# Side-chain swaps in a minibinder against an IraD/Gp25-like protein

The binder covered a surface of helix, strand and loop on an IraD/Gp25-like domain-containing protein, where hydrophobic side chains lay among charged ones. It was a 68-residue minibinder that met this surface with two helices. All structures and binding effects here were computed, not measured, and could be mistaken.

Target sequence: MDDLKDLMDSNTFLGRGWNFPPTLTEDGVEMVTYEQDIEQSLHVLFSTSPGERVNRYEYGCPLRRYAFEPITAETTIRMRNDITRAVTLFEPRILLEEVSFEERVDEGLLLIRLTYTVIRTNNRNNMVYPFYLNEGTNV

Starting binder: NNDEELEEEFERLFERFLEAKQKVKELFKRRKEGGDDDEESQEELDRLADEMERLHAERMEVILRMRQ

Backbone model:
Amino acid sequence: MDDLKDLMDSNTFLGRGWNFPPTLTEDGVEMVTYEQDIEQSLHVLFSTSPGERVNRYEYGCPLRRYAFEPITAETTIRMRNDITRAVTLFEPRILLEEVSFEERVDEGLLLIRLTYTVIRTNNRNNMVYPFYLNEGTNV
Amino acid sequence: NNDEELEEEFERLFERFLEAKQKVKELFKRRKEGGDDDEESQEELDRLADEMERLHAERMEVILRMRQ
Repeated sequence: MDDLKDLMDSNTFLGRGWNFPPTLTEDGVEMVTYEQDIEQSLHVLFSTSPGERVNRYEYGCPLRRYAFEPITAETTIRMRNDITRAVTLFEPRILLEEVSFEERVDEGLLLIRLTYTVIRTNNRNNMVYPFYLNEGTNV
Repeated sequence: NNDEELEEEFERLFERFLEAKQKVKELFKRRKEGGDDDEESQEELDRLADEMERLHAERMEVILRMRQ
């Protein structure tokens, strides 16, 4: 009767986890681990700065330098390119469809939204990565 | 020298990876236009995904060797 209320409460908790509600298998949760693993992989990728010294193929996504830059159309184009390259190099299980940006100026925050297709399942997913900006010293 | 050979190997593997990815995109386009979700189409998708993941694993091994 009121499974809808439980679902509604779950949907407000974590957007990512409830696009794919848990389903039971013989072990109880295997159906959601693939998409969750991809999302965790993307989160690690975006939070890891590459070592820039020796070669151009080091793991990571070079977002840290943007924390000190104003968010402009030019900046978002460069960020989109860096994200697209990193995903292409290091997350082979998806096709990245769209990268968009929502600035939360009063919080010093840039929300990076990804829309992607999981290749094996042909499922369309999305993810939000919160990127914290340093706005310089406002003394 | 080994660094030059490893970089060439990485780029060959990456080129093959991009070719497989393009085939996946074309397969998705055919499914959308034809409404075609048959078993043969899914088997092709699975083969391409396996190839992309294998090529990725090989590229990661090359990166690890470059760090040595």

Each variant was made from, and compared with, the best design up to that point, called the parent sequence.

## Leucine 18 to phenylalanine

This variant's predicted binding underperformed the parent sequence, and the swap was dropped. Leu18, on helix 1, had grazed target Thr88, whereas the larger ring found no lasting partner. Binder Ile63 gained a contact with target Phe90, so the contacts did not clearly explain the decline.

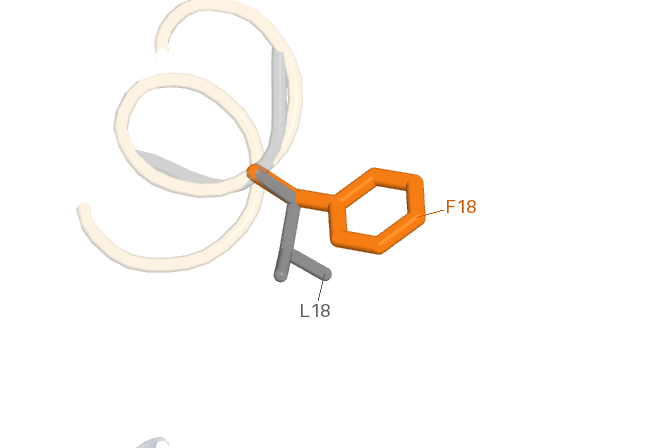
Leucine 18 to phenylalanine, with the old binder laid onto the new pose, the old side chain gray and the new orange; target residues, blue elsewhere, are too distant to appear. Only one of the repeated predictions is pictured each time, with dashes for its possible hydrogen bonds; only those that persist from model to model count as bonds in the text.

## Methionine 60 to tyrosine

Put simply, this swap made the modelled binder stick less tightly. Met60, on helix 2, had rested against target Phe90, and tyrosine kept no stable contact. A flexible, nonpolar chain probably fitted there better than a rigid ring, and methionine stayed.

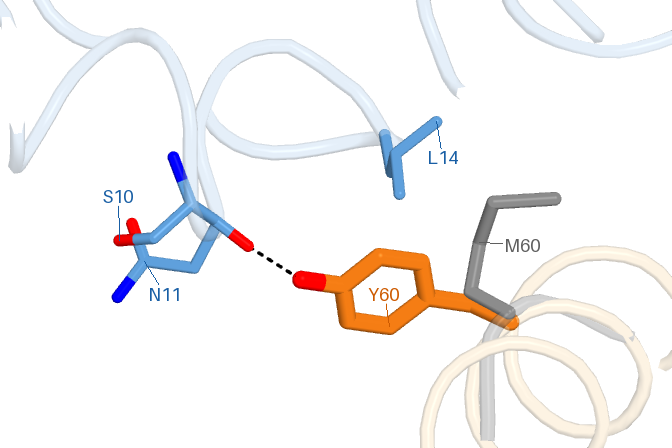
Methionine 60 to tyrosine, with the old binder laid onto the new pose, beside target Ser10, Asn11 and Leu14.

## Leucine 45 to aspartate, glutamate 53 to aspartate, methionine 66 to phenylalanine

These helix 2 swaps were expected to lower affinity sharply and were discarded. In the parent sequence, Leu45 lay against target Ile119, Glu53 touched target Arg93 and paired with Arg120, and Met66 had no regular partner. The variant could not be placed reliably. A charge beside Ile119 or a shorter acid at position 53 might have hurt, but neither was tested alone.

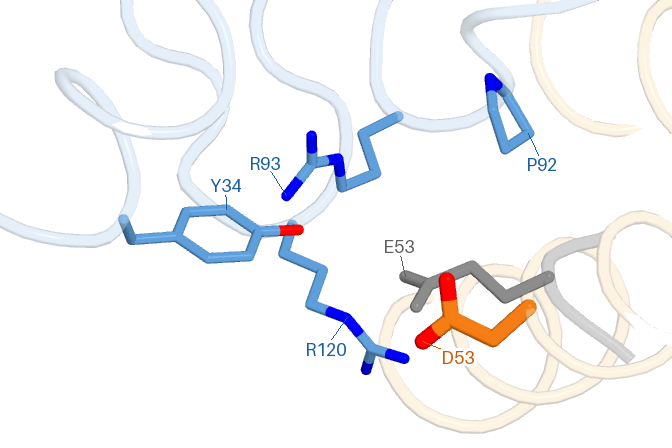
Glutamate 53 to aspartate, laid onto the earlier pose, with target Tyr34, Pro92, Arg93 and Arg120.

## Glutamate 7 to tyrosine, phenylalanine 28 to leucine, histidine 56 to isoleucine

In predicted binding, this variant fell far below the parent sequence and was set aside. Glu7 had skimmed target Arg56 and Tyr57, Phe28 had covered target Leu95, Thr117, Ile119 and Asn122, and His56 had met target Phe90 and Pro92. With no dependable bound structure, the loss could not be traced to one swap.

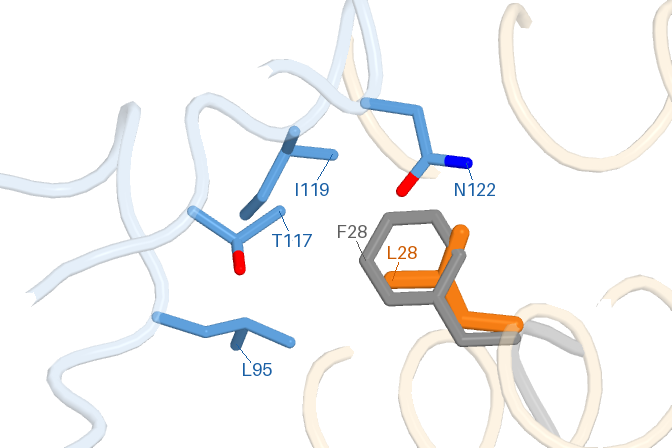
Phenylalanine 28 to leucine, laid onto the earlier pose, with target Leu95, Thr117, Ile119 and Asn122.

## Phenylalanine 28 to valine

This swap was predicted to make the binder stick more tightly, and it entered the parent sequence. On helix 1, valine kept the contact with target Leu95 but gave up Thr117, Ile119 and Asn122, while binder Lys32 gained a salt bridge to target Glu97. The smaller side chain may have let the helix settle differently, though the contacts did not establish why that helped.

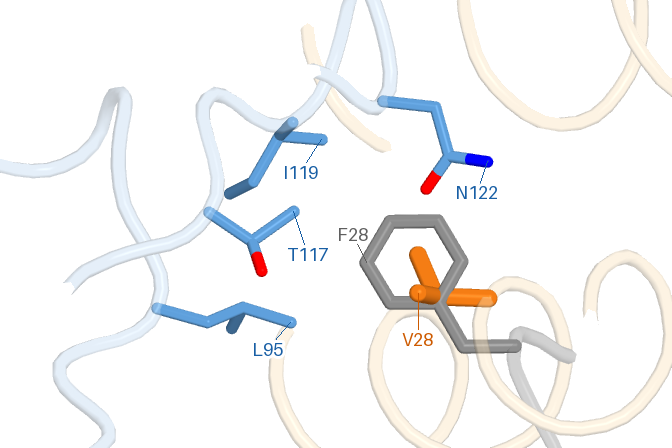
Phenylalanine 28 to valine, with target Leu95, Thr117, Ile119 and Asn122.

## Lysine 21 to arginine

Arginine here was expected to raise affinity and was carried forward. Both side chains reached from helix 1 to target Leu95, and both were positively charged. Arginine's broad, flat tip might have covered the surface better, but no new contact accounted for the gain.

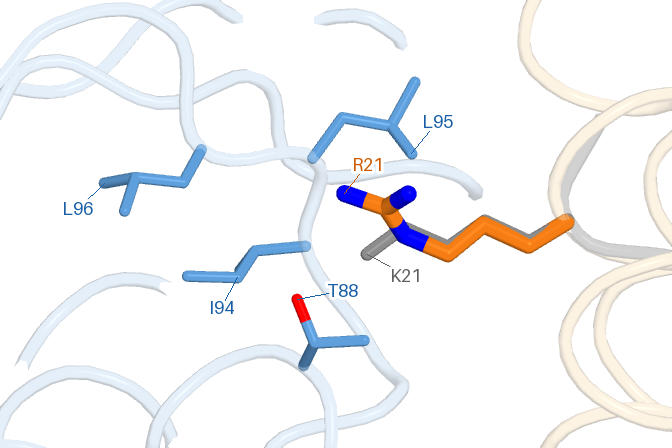
Lysine 21 to arginine, with target Thr88, Ile94, Leu95 and Leu96.

## Arginine 31 to leucine

The variant's computed binding paralleled that of the parent sequence, which was retained. Arg31 had no consistent partner, and leucine only brushed target Asn122. This helix 1 position seemed too peripheral for its charge to matter much.

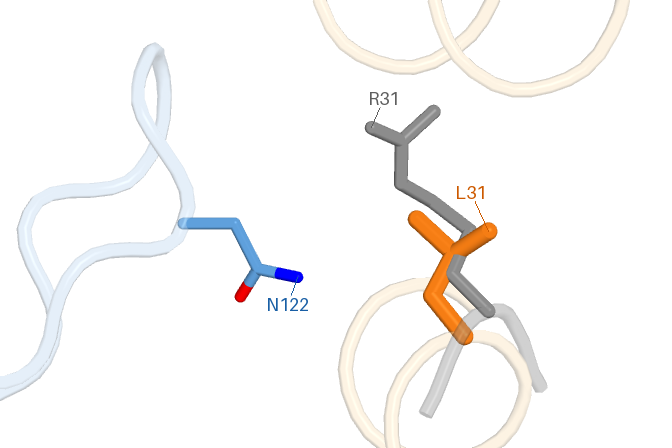
Arginine 31 to leucine, with target Asn122.

## Phenylalanine 10 to leucine, phenylalanine 14 to proline, glutamine 42 to serine

Together these swaps loosened the binder's predicted hold and were not kept. Phe10 had leaned on target Tyr57 and Leu89, and Phe14 on target Thr88 and Leu89, but their replacements made only glancing contacts. Ser42 lost glutamine's hydrogen bond to the backbone of target Arg120.

Elsewhere, binder Glu11 lost its salt bridge to target Arg56 and binder Ile63 left target Tyr57, although binder Arg21, Met52 and Arg59 gained contacts. Reduced aromatic cover and proline's tendency to disrupt helices were both plausible causes.

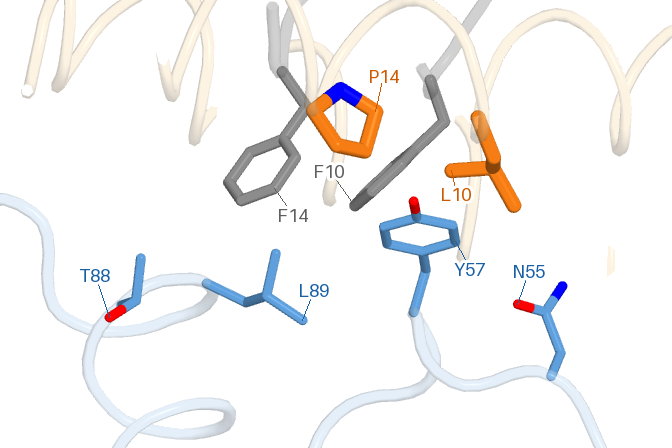
Phenylalanine 10 to leucine and phenylalanine 14 to proline, with target Asn55, Tyr57, Thr88 and Leu89.

## Aspartate 46 to glutamine, alanine 49 to aspartate, isoleucine 63 to threonine

This combination was expected to lower affinity greatly and was dropped. Asp46 had formed a salt bridge with target Arg120, Ala49 had sat against that same arginine, and Ile63 had touched target Tyr57. No trustworthy pose emerged. The swaps removed a pairing charge and made two nonpolar sites more polar, any of which could have contributed.

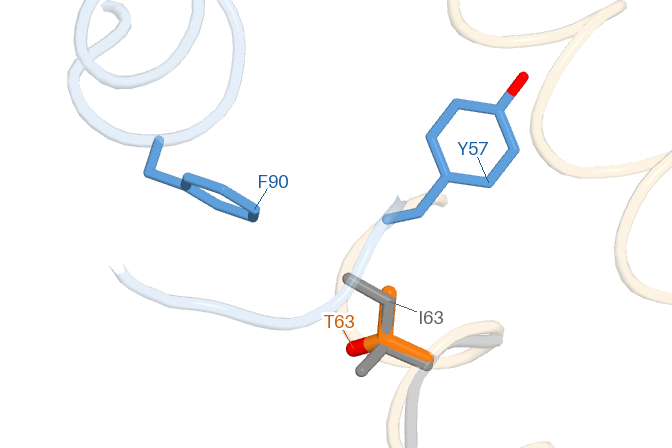
Isoleucine 63 to threonine, with target Tyr57 and Phe90.

## Alanine 49 to glutamate

This variant heavily underperformed the parent sequence in predicted binding, so alanine stayed. An acid near target Arg120 might look attractive, but alanine's methyl group already lay against that residue, with binder Asp46, Asp50 and Glu53 close by. Glutamate may have crowded the site or repelled those acids, though its placement was too uncertain to tell.

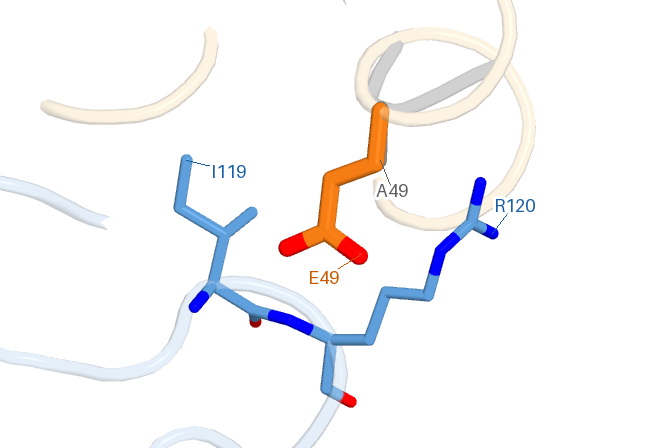
Alanine 49 to glutamate, laid onto the earlier pose, with target Ile119 and Arg120.

## Aspartate 50 to tyrosine

Put simply, tyrosine made the modelled binder stick far less tightly, and it was rejected. The salt bridge from Asp50 to target Arg120 gave way to a faint touch from an uncharged ring. This suggested that the charge pair mattered even with other acids nearby on helix 2.

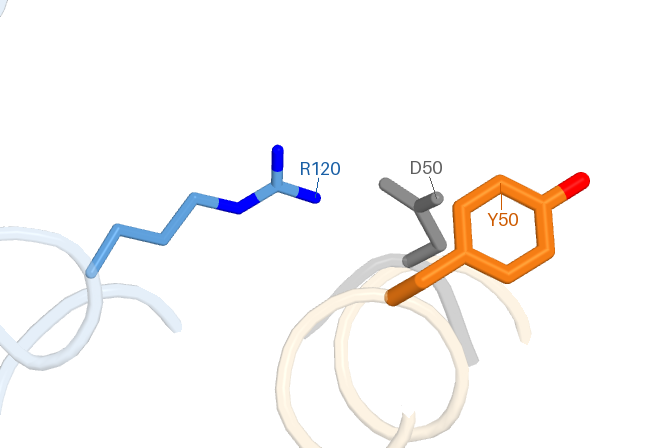
Aspartate 50 to tyrosine, with target Arg120.

## Valine 28 to isoleucine, alanine 49 to threonine, glutamate 53 to arginine

These swaps were expected to cut affinity steeply and were left behind. Val28 had lightly touched target Leu95 and Asn122, while Ala49 and Glu53 had both engaged target Arg120. The variant had no reliable binding arrangement. Arg53 could have repelled its position's former salt-bridge partner, and Thr49 could have crowded it, but the effects were not separated.

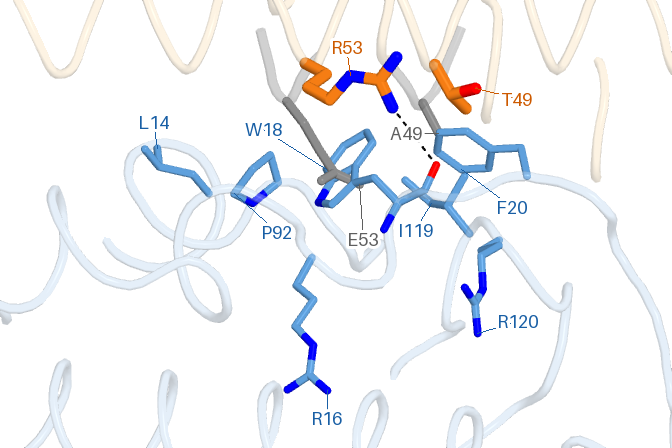
Glutamate 53 to arginine and alanine 49 to threonine, with target residues including Pro92, Ile119 and Arg120.

## Lysine 25 to glycine

The glycine variant's predicted binding trailed that of the parent sequence, and lysine remained. Lys25 had lain against target Leu95, which glycine scarcely reached. Lysine's hydrocarbon stem probably supplied useful packing, and glycine may also have made helix 1 less stable.

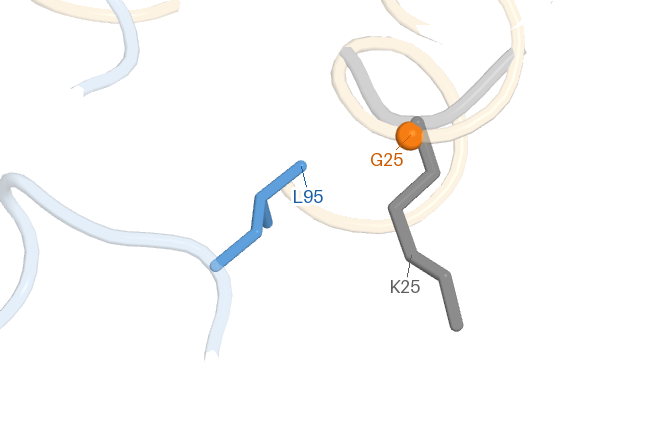
Lysine 25 to glycine, with target Leu95.

## Glutamate 11 to aspartate, arginine 59 to tyrosine, isoleucine 63 to methionine

These swaps tightened the binder's predicted hold, and all were carried forward. Asp11 preserved the salt bridge to target Arg56 and the hydrogen bond to target Tyr57. Binder Tyr59 kept the hydrogen bond to the backbone of target Leu89 and also nestled against that residue.

Where Ile63 had met only target Tyr57, Met63 also reached target Glu58, Tyr59 and Phe90. Binder Arg21 picked up target Thr88 as well. Wider packing with the polar links intact was a likely explanation, though no single swap could be credited.

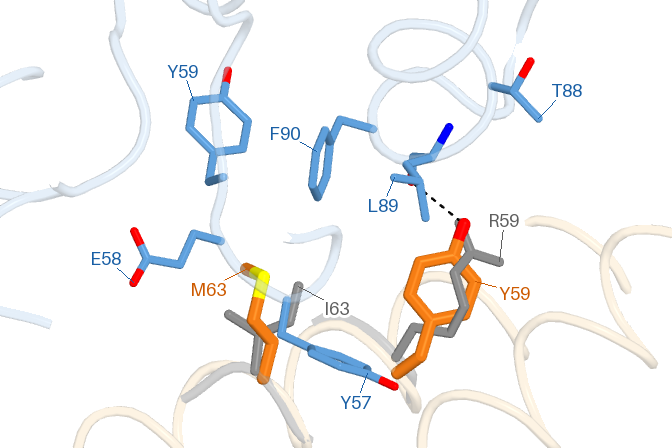
Isoleucine 63 to methionine and arginine 59 to tyrosine, with target Tyr57, Glu58, Tyr59, Thr88, Leu89 and Phe90.

## Lysine 32 to glutamate

This charge reversal was expected to leave affinity about intact and was not adopted. Lys32 had made a salt bridge to target Glu97 and a hydrogen bond to target Thr117, whereas glutamate merely grazed target Asn122 and Arg124. Those bonds apparently added little, perhaps because water competed for them.

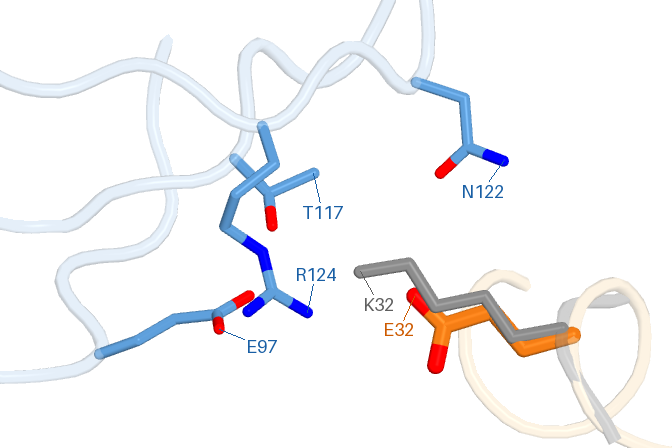
Lysine 32 to glutamate, with target Glu97, Thr117, Asn122 and Arg124.

## Phenylalanine 10 to leucine, arginine 21 to alanine, lysine 32 to histidine

This variant's computed binding fell far short of the parent sequence, which stood. Phe10 had covered target Tyr57 and Leu89, Arg21 had met target Thr88 and Leu95, and Lys32 had bonded to target Glu97 and Thr117. No credible pose was found. Since position 32 had tolerated glutamate, the smaller side chains at 10 and 21 were the likelier causes.

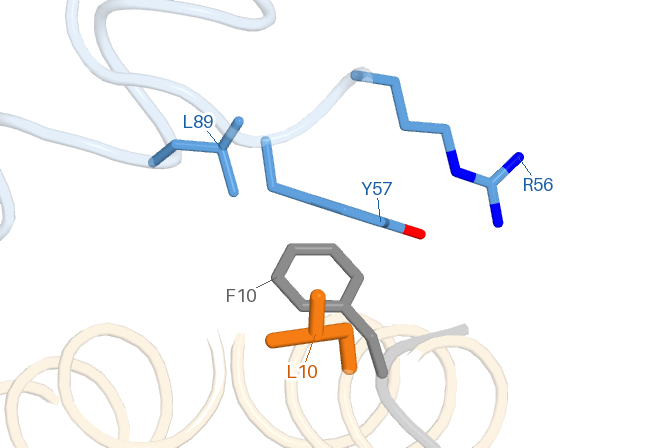
Phenylalanine 10 to leucine, with target Arg56, Tyr57 and Leu89.

## Valine 28 to phenylalanine, leucine 64 to arginine, arginine 65 to lysine

With these swaps the modelled binder stuck about as before, and the parent sequence was kept. Phe28 again reached target Thr117, Ile119 and Asn122 in addition to Leu95, while positions 64 and 65 had no stable partners before or after. Valine's earlier advantage did not reappear, possibly because the surrounding sequence differed; the contacts offered no explanation.

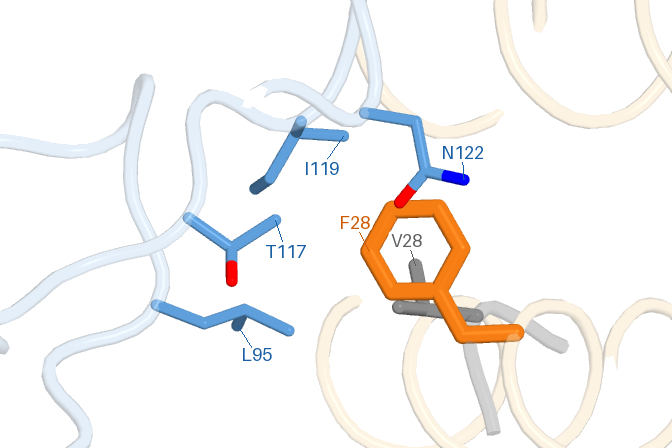
Valine 28 to phenylalanine, with target Leu95, Thr117, Ile119 and Asn122.

## The resulting binder

The best design carried glutamate 11 to aspartate, lysine 21 to arginine, phenylalanine 28 to valine, arginine 59 to tyrosine and isoleucine 63 to methionine. It was predicted to bind far better than the starting binder, and its interface was modelled with confidence.

Final binder: NNDEELEEEFDRLFERFLEARQKVKELVKRRKEGGDDDEESQEELDRLADEMERLHAEYMEVMLRMRQ

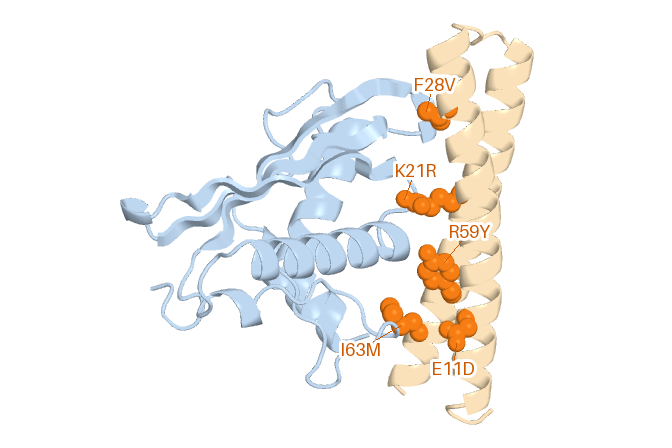
The final complex, with the target pale blue, the binder pale orange and side chains that differ from the start as orange spheres.

## What the predictions favored

On helix 1, the predictions favored aromatic Phe10 and Phe14 over target Tyr57, Thr88 and Leu89, though these were changed only in combinations. They also favored long side chains, Arg21 and Lys25, against target Leu95. Valine sufficed at position 28, and either acid at 11 paired with target Arg56. Positions 31 and 32 tolerated the single swaps tried.

On helix 2, the favored arrangement met target Arg120 with a small Ala49 surrounded by Asp46, Asp50 and Glu53, with the evidence clearest for positions 49 and 50. Nonpolar Leu45 lay against target Ile119, while binder Tyr59, Met60 and Met63 covered the patch around target Leu89, Phe90 and Tyr57.

The predictions argued against phenylalanine at 18, tyrosine at 60, and glycine or proline at the helical contact sites tried. They argued most strongly against enlarging Ala49 or giving up Asp50's pairing with target Arg120.